Side-chain changes in a minibinder against a Nitrospirota response regulator

The target was a response regulator from Nitrospirota, possibly a single domain of it: MTNDKTVLVAVGDVFFYAKIREALTPRGYALERLKSETGLAERLSKSRPSAMILDLNDSRLDTLALLRTIKTNTIWKDLPVLAFANHEDVDTWRQAKGAGIDKIVSRNEFSARTLALLEELTVAPPAT

The starting minibinder was: SEKEREEYILRVFREINEAFYDEFHDLDSGDDEDFDRLWEKYYEMLRENGLGDDAEATLEVYFQ

Structure prediction before any mutation:
């Protein structure tokens, strides 16, 4: 079995993780949780996931640091990253956009459009 | 009031996240049976807090 449709998920909120699982696994995605910042480089060097999902308001994992690590690396910067954050957290939205996030949405939009948002990043026209 | 109910819902969900963080963190990736067991505990806590009959509606409040 290959990992062609693996999505790395840096989301410690059990309710958002359940939403992601419900939306994606019936479509054949395999979810793999990223639980620490120190394991990211090793994980990405083993196989390239199709995308990542980040909760930028995660209470314990510094997901903005994860985003910066990905987007400053020439090998991984093109990996699609979908993030969600509290719509009132202007500073987090500004930092994510400055770090090069591919798509950031509110908690509400993320929960309502989880699959559609991911597929907009991964099945949109690839490189031209 | 509706505002007081929404604040209660948000507090209960935050408490559930805090209560289960370590158990959720320790789950292996892709372990559907262990996740389903954890998810059953979520519903049990909602019921204990008077929210079990409308769990889907309360989740919508939390996701706002």
């Amino acid at each position: 079995m290959t990992n062609d449709k693996t999505v790395l998920v840096a989301v410690g909120d059990v309710f958002f993780y359940a939403k992601i699982r419900e939306a994606l696994t019936p479509r054949g995605y395999a979810l793999e949780r990223l639980k620490s910042e120190t394991g990211l480089a090793e994980r990405l060097s083993k196989s390239r996931p199709s995308a990542m999902i980040l909760d930028l308001n995660d209470s314990r994992l510094d997901t903005l640091a994860l985003l910066r690590t990905i987007k400053t690396n020439t090998i991984w910067k093109d990996l699609p990253v979908l993030a969600f954050a509290n719509h009132e957290d202007v500073d987090t939205w500004r930092q994510a956009k400055g770090a090069g996030i591919d798509k950031i949405v509110s908690r509400n939009e993320f929960s309502a459009r989880t699959l559609a948002l991911l597929e907009e990043l991964t099945v949109a026209p690839p490189a031209t | 009031s509706e505002k007081e109910r929404e604040e209660y819902i948000l507090r209960v969900f935050r408490e559930i996240n805090e209560a289960f963080y370590d158990e959720f963190h320790d789950l292996d990736s892709g372990d559907d049976e262990d996740f389903d067991r954890l998810w059953e505990k979520y519903y049990e806590m909602l019921r204990e807090n008077g929210l079990g009959d409308d769990a889907e509606a309360t989740l919508e409040v939390y996701f706002q």

All structures and effects on binding described here were computed, and none was measured.

Round 1. Y21I/F24I replaced two aromatic residues in the binder's first helix. Y21 had rested against target R60, and F24 against target G12, V14, Y17 and R33. The pair was predicted to be deleterious and was dropped. I21 still reached R60, but I24 packed against only V14 and Y17, suggesting that a branched chain covered this patch less fully than a ring.

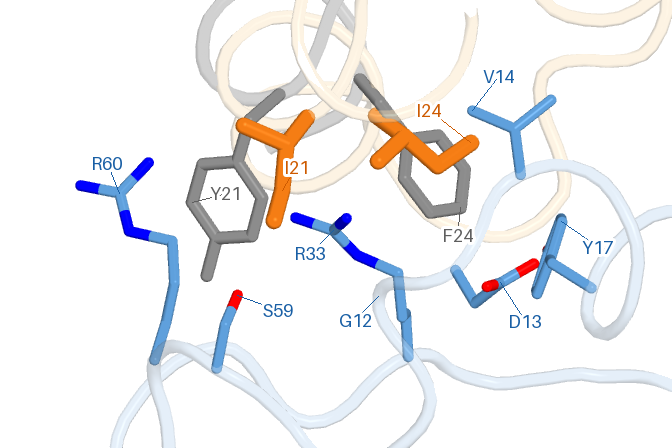
Y21I/F24I is shown near target G12, V14, Y17, R33 and R60, with old side chains gray, new ones orange and target residues blue. Throughout, dashed lines are the polar contacts of just the one model drawn; only those that persist from model to model count as bonds in the text.

Round 2. F24Q/H25D made the same phenylalanine polar and put an acid in place of H25, which had contacted target K35. This variant came out behind the starting design in the prediction. Q24 hydrogen-bonded to target G12 and R33 but left Y17, while D25 formed salt bridges with target R33 and K35. The added polar bonds apparently could not make up for the missing ring and the lost contacts of binder S29.

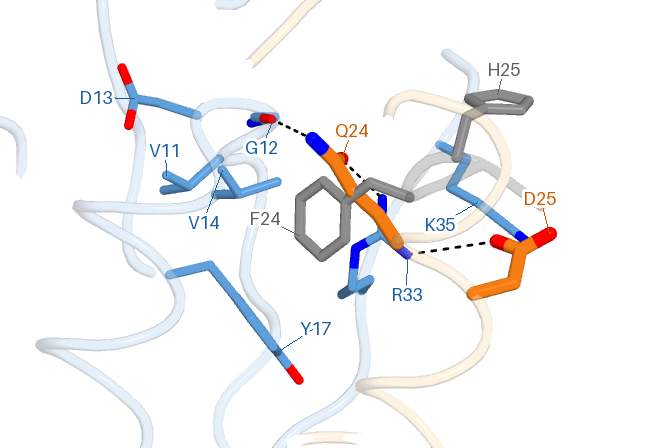
F24Q/H25D is shown with target G12, V14, Y17, R33 and K35.

Round 3. D28S/F63I altered a loop residue that grazed target K35 and a third-helix ring lying against target F15, F16, K19 and S111. The changes were predicted to be neutral and were not kept. I63 retained F15, F16 and a backbone hydrogen bond to target N108, which may be the contacts that matter most here.

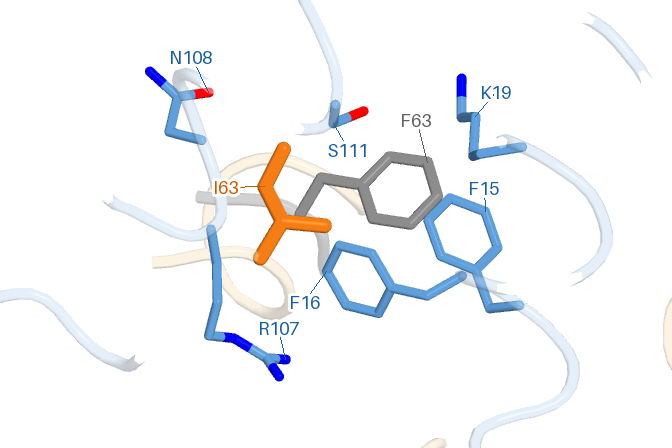
F63I is shown with target F15, F16, K19, N108 and S111.

Round 4. D22E/L59F lengthened the acid paired with target R60 and enlarged a leucine that touched target F15. Predicted affinity stayed about the same, so the starting design remained in place. Both new residues kept their predecessors' partners, and the extra size seemed to add nothing.

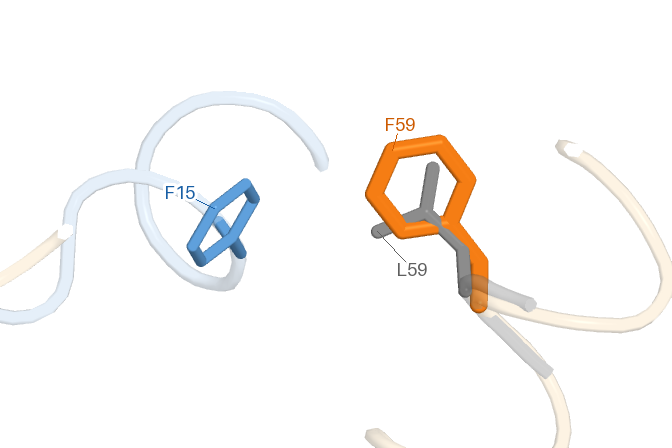
L59F is shown beside target F15.

Round 5. Y42S removed a second-helix ring that had leaned on target F15. This single change was predicted to be beneficial and gave the best design so far. Serine still contacted F15, while binder F63 lost touch with target K19. The tyrosine may have crowded F15, although the contacts alone did not explain the gain.

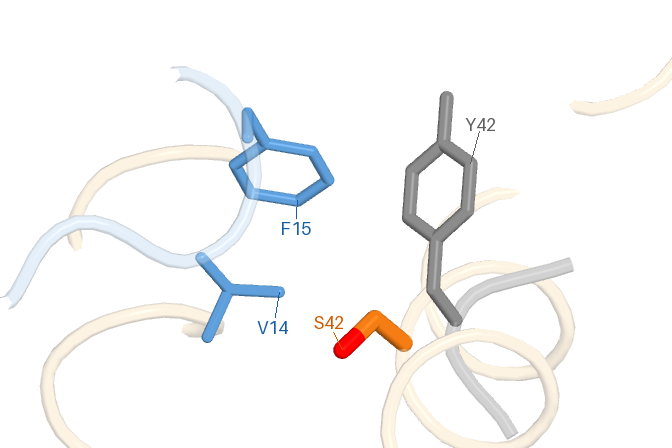
Y42S is shown with target V14 and F15.

Round 6. N17Y/F24A was made on the Y42S design. Binder N17 had hydrogen-bonded to target D13 and the backbone of V14, next to the patch covered by binder F24. The pair was expected to reduce affinity sharply. The variant could not be placed reliably on the target, so its contacts were unknown. Disturbing a polar anchor and a hydrophobic one together was a plausible cause.

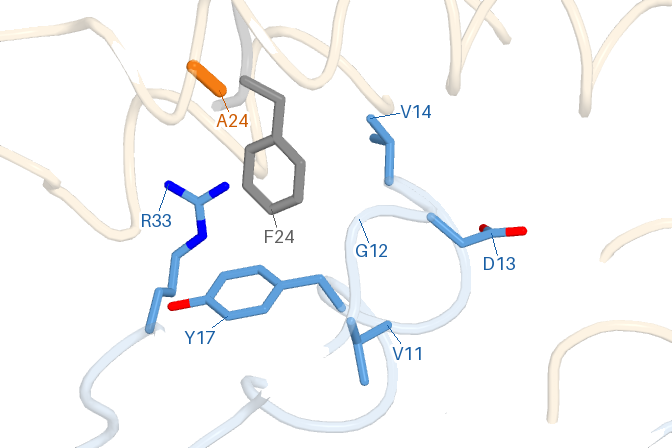
F24A, laid onto the earlier design's pose, is shown with target G12, V14, Y17 and R33.

Round 7. F24K/F63H exchanged two phenylalanines, the first lying on target G12, V14, Y17 and R33 and the second on target F15, F16 and S111. The result was a far poorer predicted binder than the Y42S design, again with no trustworthy binding geometry. Lysine might be repelled by R33, and histidine is less hydrophobic than phenylalanine, but their effects could not be separated.

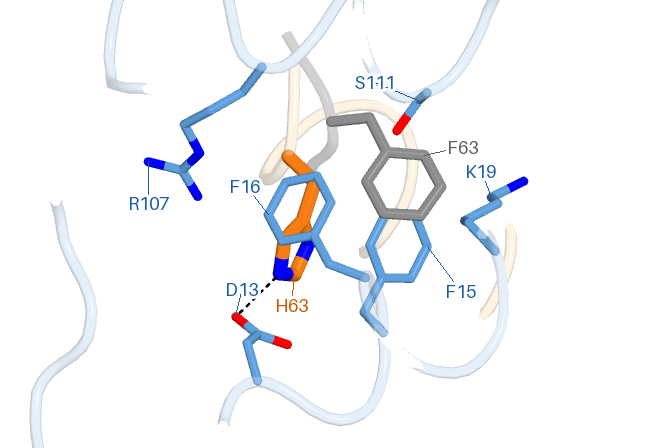
F63H is shown with target F15, F16, K19 and S111.

Round 8. H25Y/S42A changed the histidine against target K35 and the serine against target F15. The variant came out level with the best design so far in the prediction and was set aside. Y25 preserved both the packing and the backbone hydrogen bond with K35, while A42 only brushed F15. Small size therefore seemed more important at position 42 than the serine hydroxyl.

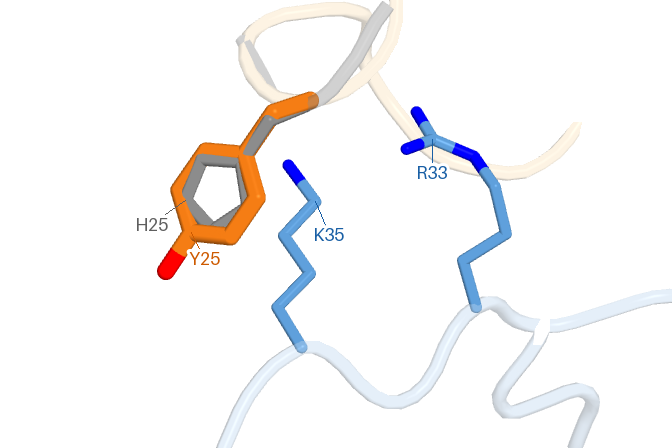
H25Y is shown with target R33 and K35.

Round 9. F20A/W39L shrank two aromatic residues. F20 had made no lasting contact with the target, whereas W39 had covered target V14, F15 and A18. The pair was expected to enhance affinity greatly and was carried forward with Y42S. L39 kept F15 and A18, A20 just reached V14, and the salt bridges from binder E18 and D22 to target R60 disappeared. These contacts did not account for the gain. Less bulk may have let the helices settle more comfortably, but neither change was tested alone.

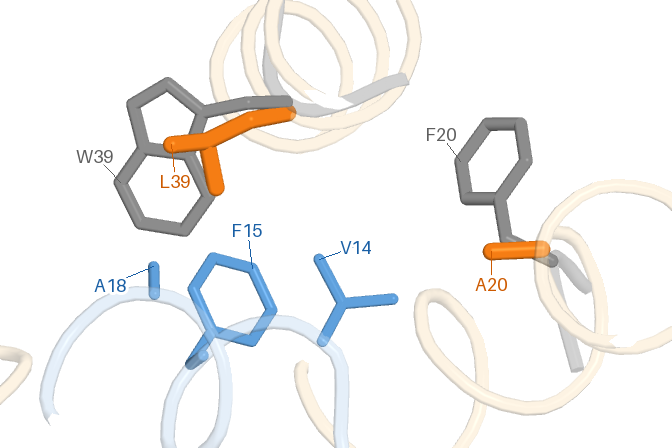
F20A/W39L is shown with target V14, F15 and A18.

Round 10. N17E/L27A replaced the asparagine bonded to target D13 and V14, and a loop leucine whose backbone bonded to target R33 and K35. It came out behind the round 9 design in the prediction. E17 lost the asparagine's hydrogen bonds and brought a negative charge close to D13, while binder A27 and S29 lost their bonds to R33. Charge repulsion and a looser loop could both have contributed.

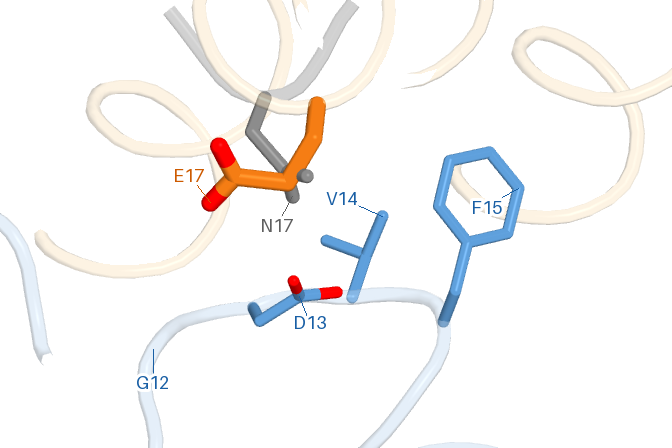
N17E is shown with target D13, V14 and F15.

Round 11. Y21L/F24Y put leucine in place of the ring on target R60 and added a hydroxyl to the ring on target G12, V14, Y17 and R33. Together they were predicted to be deleterious. L21 kept R60 and gained G12, but Y24 retained only its packing against R33. The site may have had no room for the hydroxyl, a reminder that even a conservative change can displace a ring.

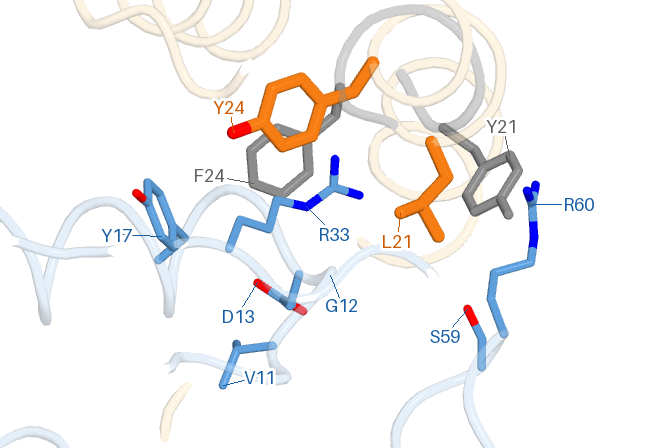
Y21L/F24Y is shown with target G12, Y17, R33 and R60.

Round 12. F35E/D36E changed neighbors in the second helix. F35 had spanned target V14, Y17, A18 and R21, and D36 had formed a salt bridge with that arginine. The variant fell far behind in the prediction. E36 kept the bridge, and E35 paired with target R21 and R33 and hydrogen-bonded to Y17, but gave up V14 and A18. Salt bridges, whose charges are also well satisfied by water, were probably a poor exchange for buried nonpolar surface.

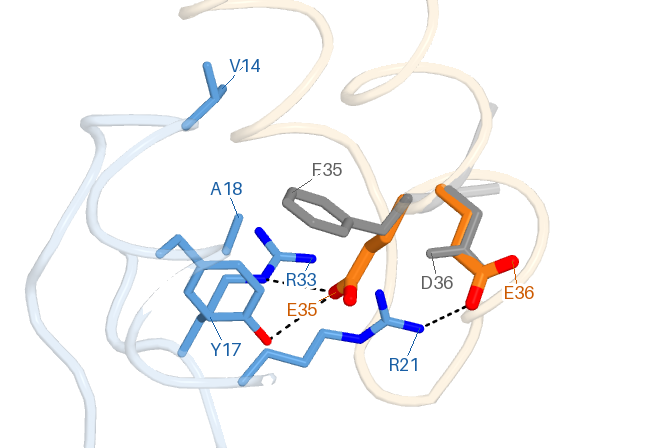
F35E/D36E is shown with target V14, Y17, A18, R21 and R33.

Round 13. H25W/Q64Y enlarged the histidine on target K35 and the terminal glutamine, whose backbone had bonded to target R107. This made a poorer predicted binder. W25 kept K35 and added target L61, while Y64 traded the R107 bond for packing against target H87 and N108. The lost bond or the cost of fitting larger rings may have outweighed the added contacts.

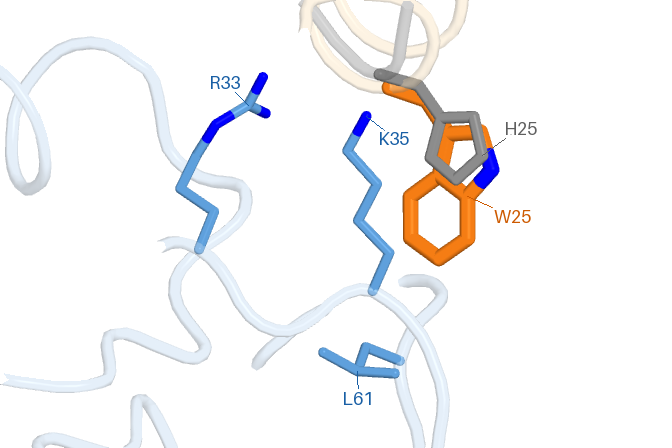
H25W is shown with target R33, K35 and L61.

Round 14. Y43K/F63L replaced two rings that had both touched target F15, with F63 also reaching target F16 and S111. The changes were expected to reduce affinity. K43 only skimmed F15, L63 kept F16 and S111 but left F15, and binder L59 lost it too. Uncovering this hydrophobic target residue was the likely cost, consistent with round 3, where isoleucine at position 63 had stayed on it.

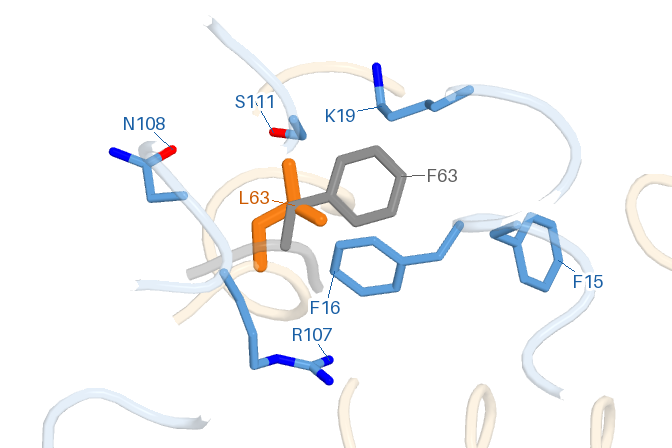
F63L is shown with target F15, F16, N108 and S111.

Round 15. G30D/L59I changed a loop glycine with no regular target partner and the leucine on target F15. The pair was predicted to be neutral, leaving the round 9 design in place. D30 found no partner either, and I59 made only glancing contact with F15. Taken with round 4, this suggested that position 59 tolerated several hydrophobic shapes.

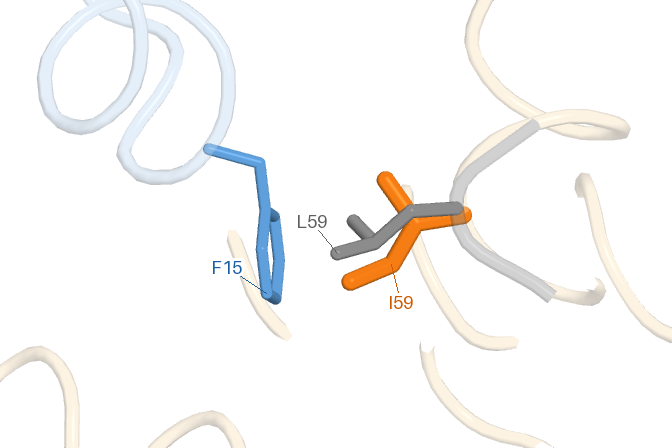
L59I is shown beside target F15.

Round 16. F24R/S29D introduced two charges. F24 had covered target G12, V14, Y17 and R33, while S29 had touched target E32 and bonded to the backbone of R33. The variant came out behind in the prediction. D29 reproduced the serine's contacts. R24 bonded to the backbone of target V11 and G12, but lost V14 and sat near the positive charge of R33, making it the likelier cause.

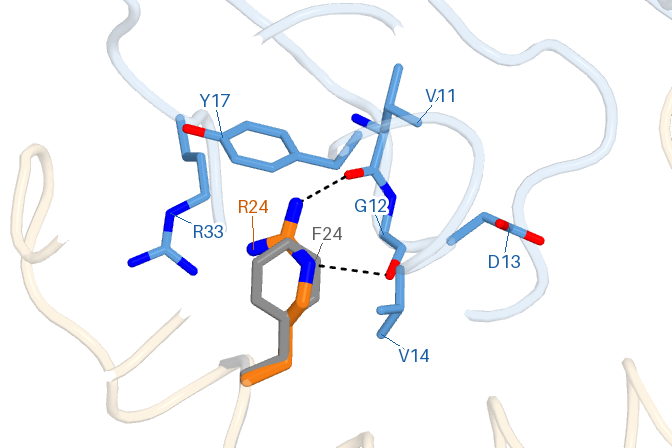
F24R is shown with target V11, G12, V14, Y17 and R33.

Round 17. F24I was made alone, at the residue that packed against target G12, V14, Y17 and R33 and bonded to R33 through its backbone. It was predicted to be deleterious. Isoleucine held only G12 and V14, a different part of the patch from round 1. This isolated the preference for phenylalanine, probably because its flat ring could span the whole patch at once.

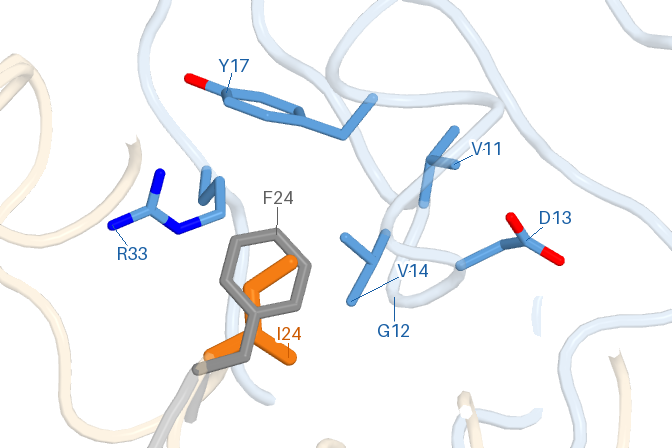
F24I is shown with target G12, V14, Y17 and R33.

Round 18. D34G/A55I changed residues in the second and third helices, neither in sustained contact with the target. The variant came out ahead of the round 9 design in the prediction, and both changes were kept. The new residues also lacked lasting target contacts, although binder D32 gained a backbone hydrogen bond to target R21. An indirect adjustment of the binder's fold was possible, but the cause remained unclear.

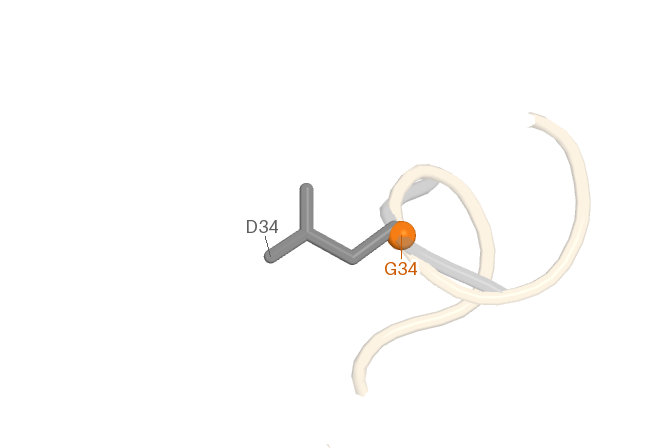
D34G is shown with no target residue close enough to be drawn.

Round 19. F35W/F63H enlarged the ring on target V14, Y17, A18 and R21, and made the ring on target F15, F16 and S111 more polar. The pair was expected to reduce affinity relative to the best design so far. W35 kept the same partners, although binder D32 lost its backbone bond to R21. H63 gained a hydrogen bond to S111 but left F15. Exposing F15 again offered a likely explanation, though tryptophan's bulk could also have played a part.

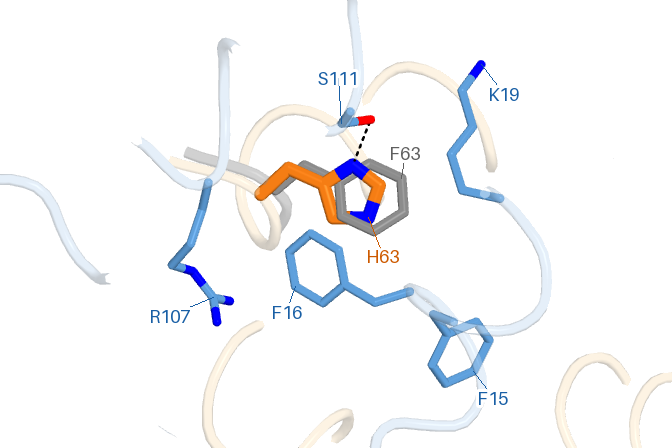
F63H is shown with target F15, F16, R107 and S111.

The best design overall came from round 18, carried F20A/D34G/W39L/Y42S/A55I, and was a far better predicted binder than the start, with a confidently modelled interface: SEKEREEYILRVFREINEAAYDEFHDLDSGDDEGFDRLLEKSYEMLRENGLGDDIEATLEVYFQ

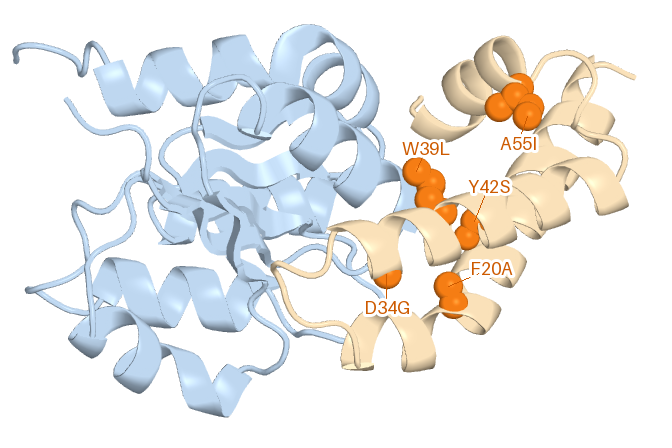
The final complex is shown with the target pale blue, the binder pale orange and the side chains that differ from the start as orange spheres.

Against this target, the predictions favored hydrophobic coverage of the helix bearing target V14, F15, Y17 and A18. Binder position 24 called for phenylalanine, since every variant with an aliphatic, polar, charged or tyrosine replacement fell behind, although only isoleucine was tested alone. Paired changes pointed to phenylalanine at binder position 35 too, and to a hydrophobic residue at 63 that stayed on target F15, as phenylalanine and isoleucine did. Binder F13, I16, Y43, L59 and Y62 also surrounded that target ring. Less bulk was favored at position 42, and at 20 and 39 together, while G34 and I55 jointly seemed to help indirectly.

Around this core, the favored design kept binder N17 bonded to target D13 and V14, binder D32 and D36 paired with target R21, and backbone hydrogen bonds to target R33, K35, R107 and N108. The predictions argued against uncovering target F15, placing like charges beside target D13 or R33, and trading well-fitted rings for extra hydrogen bonds or salt bridges.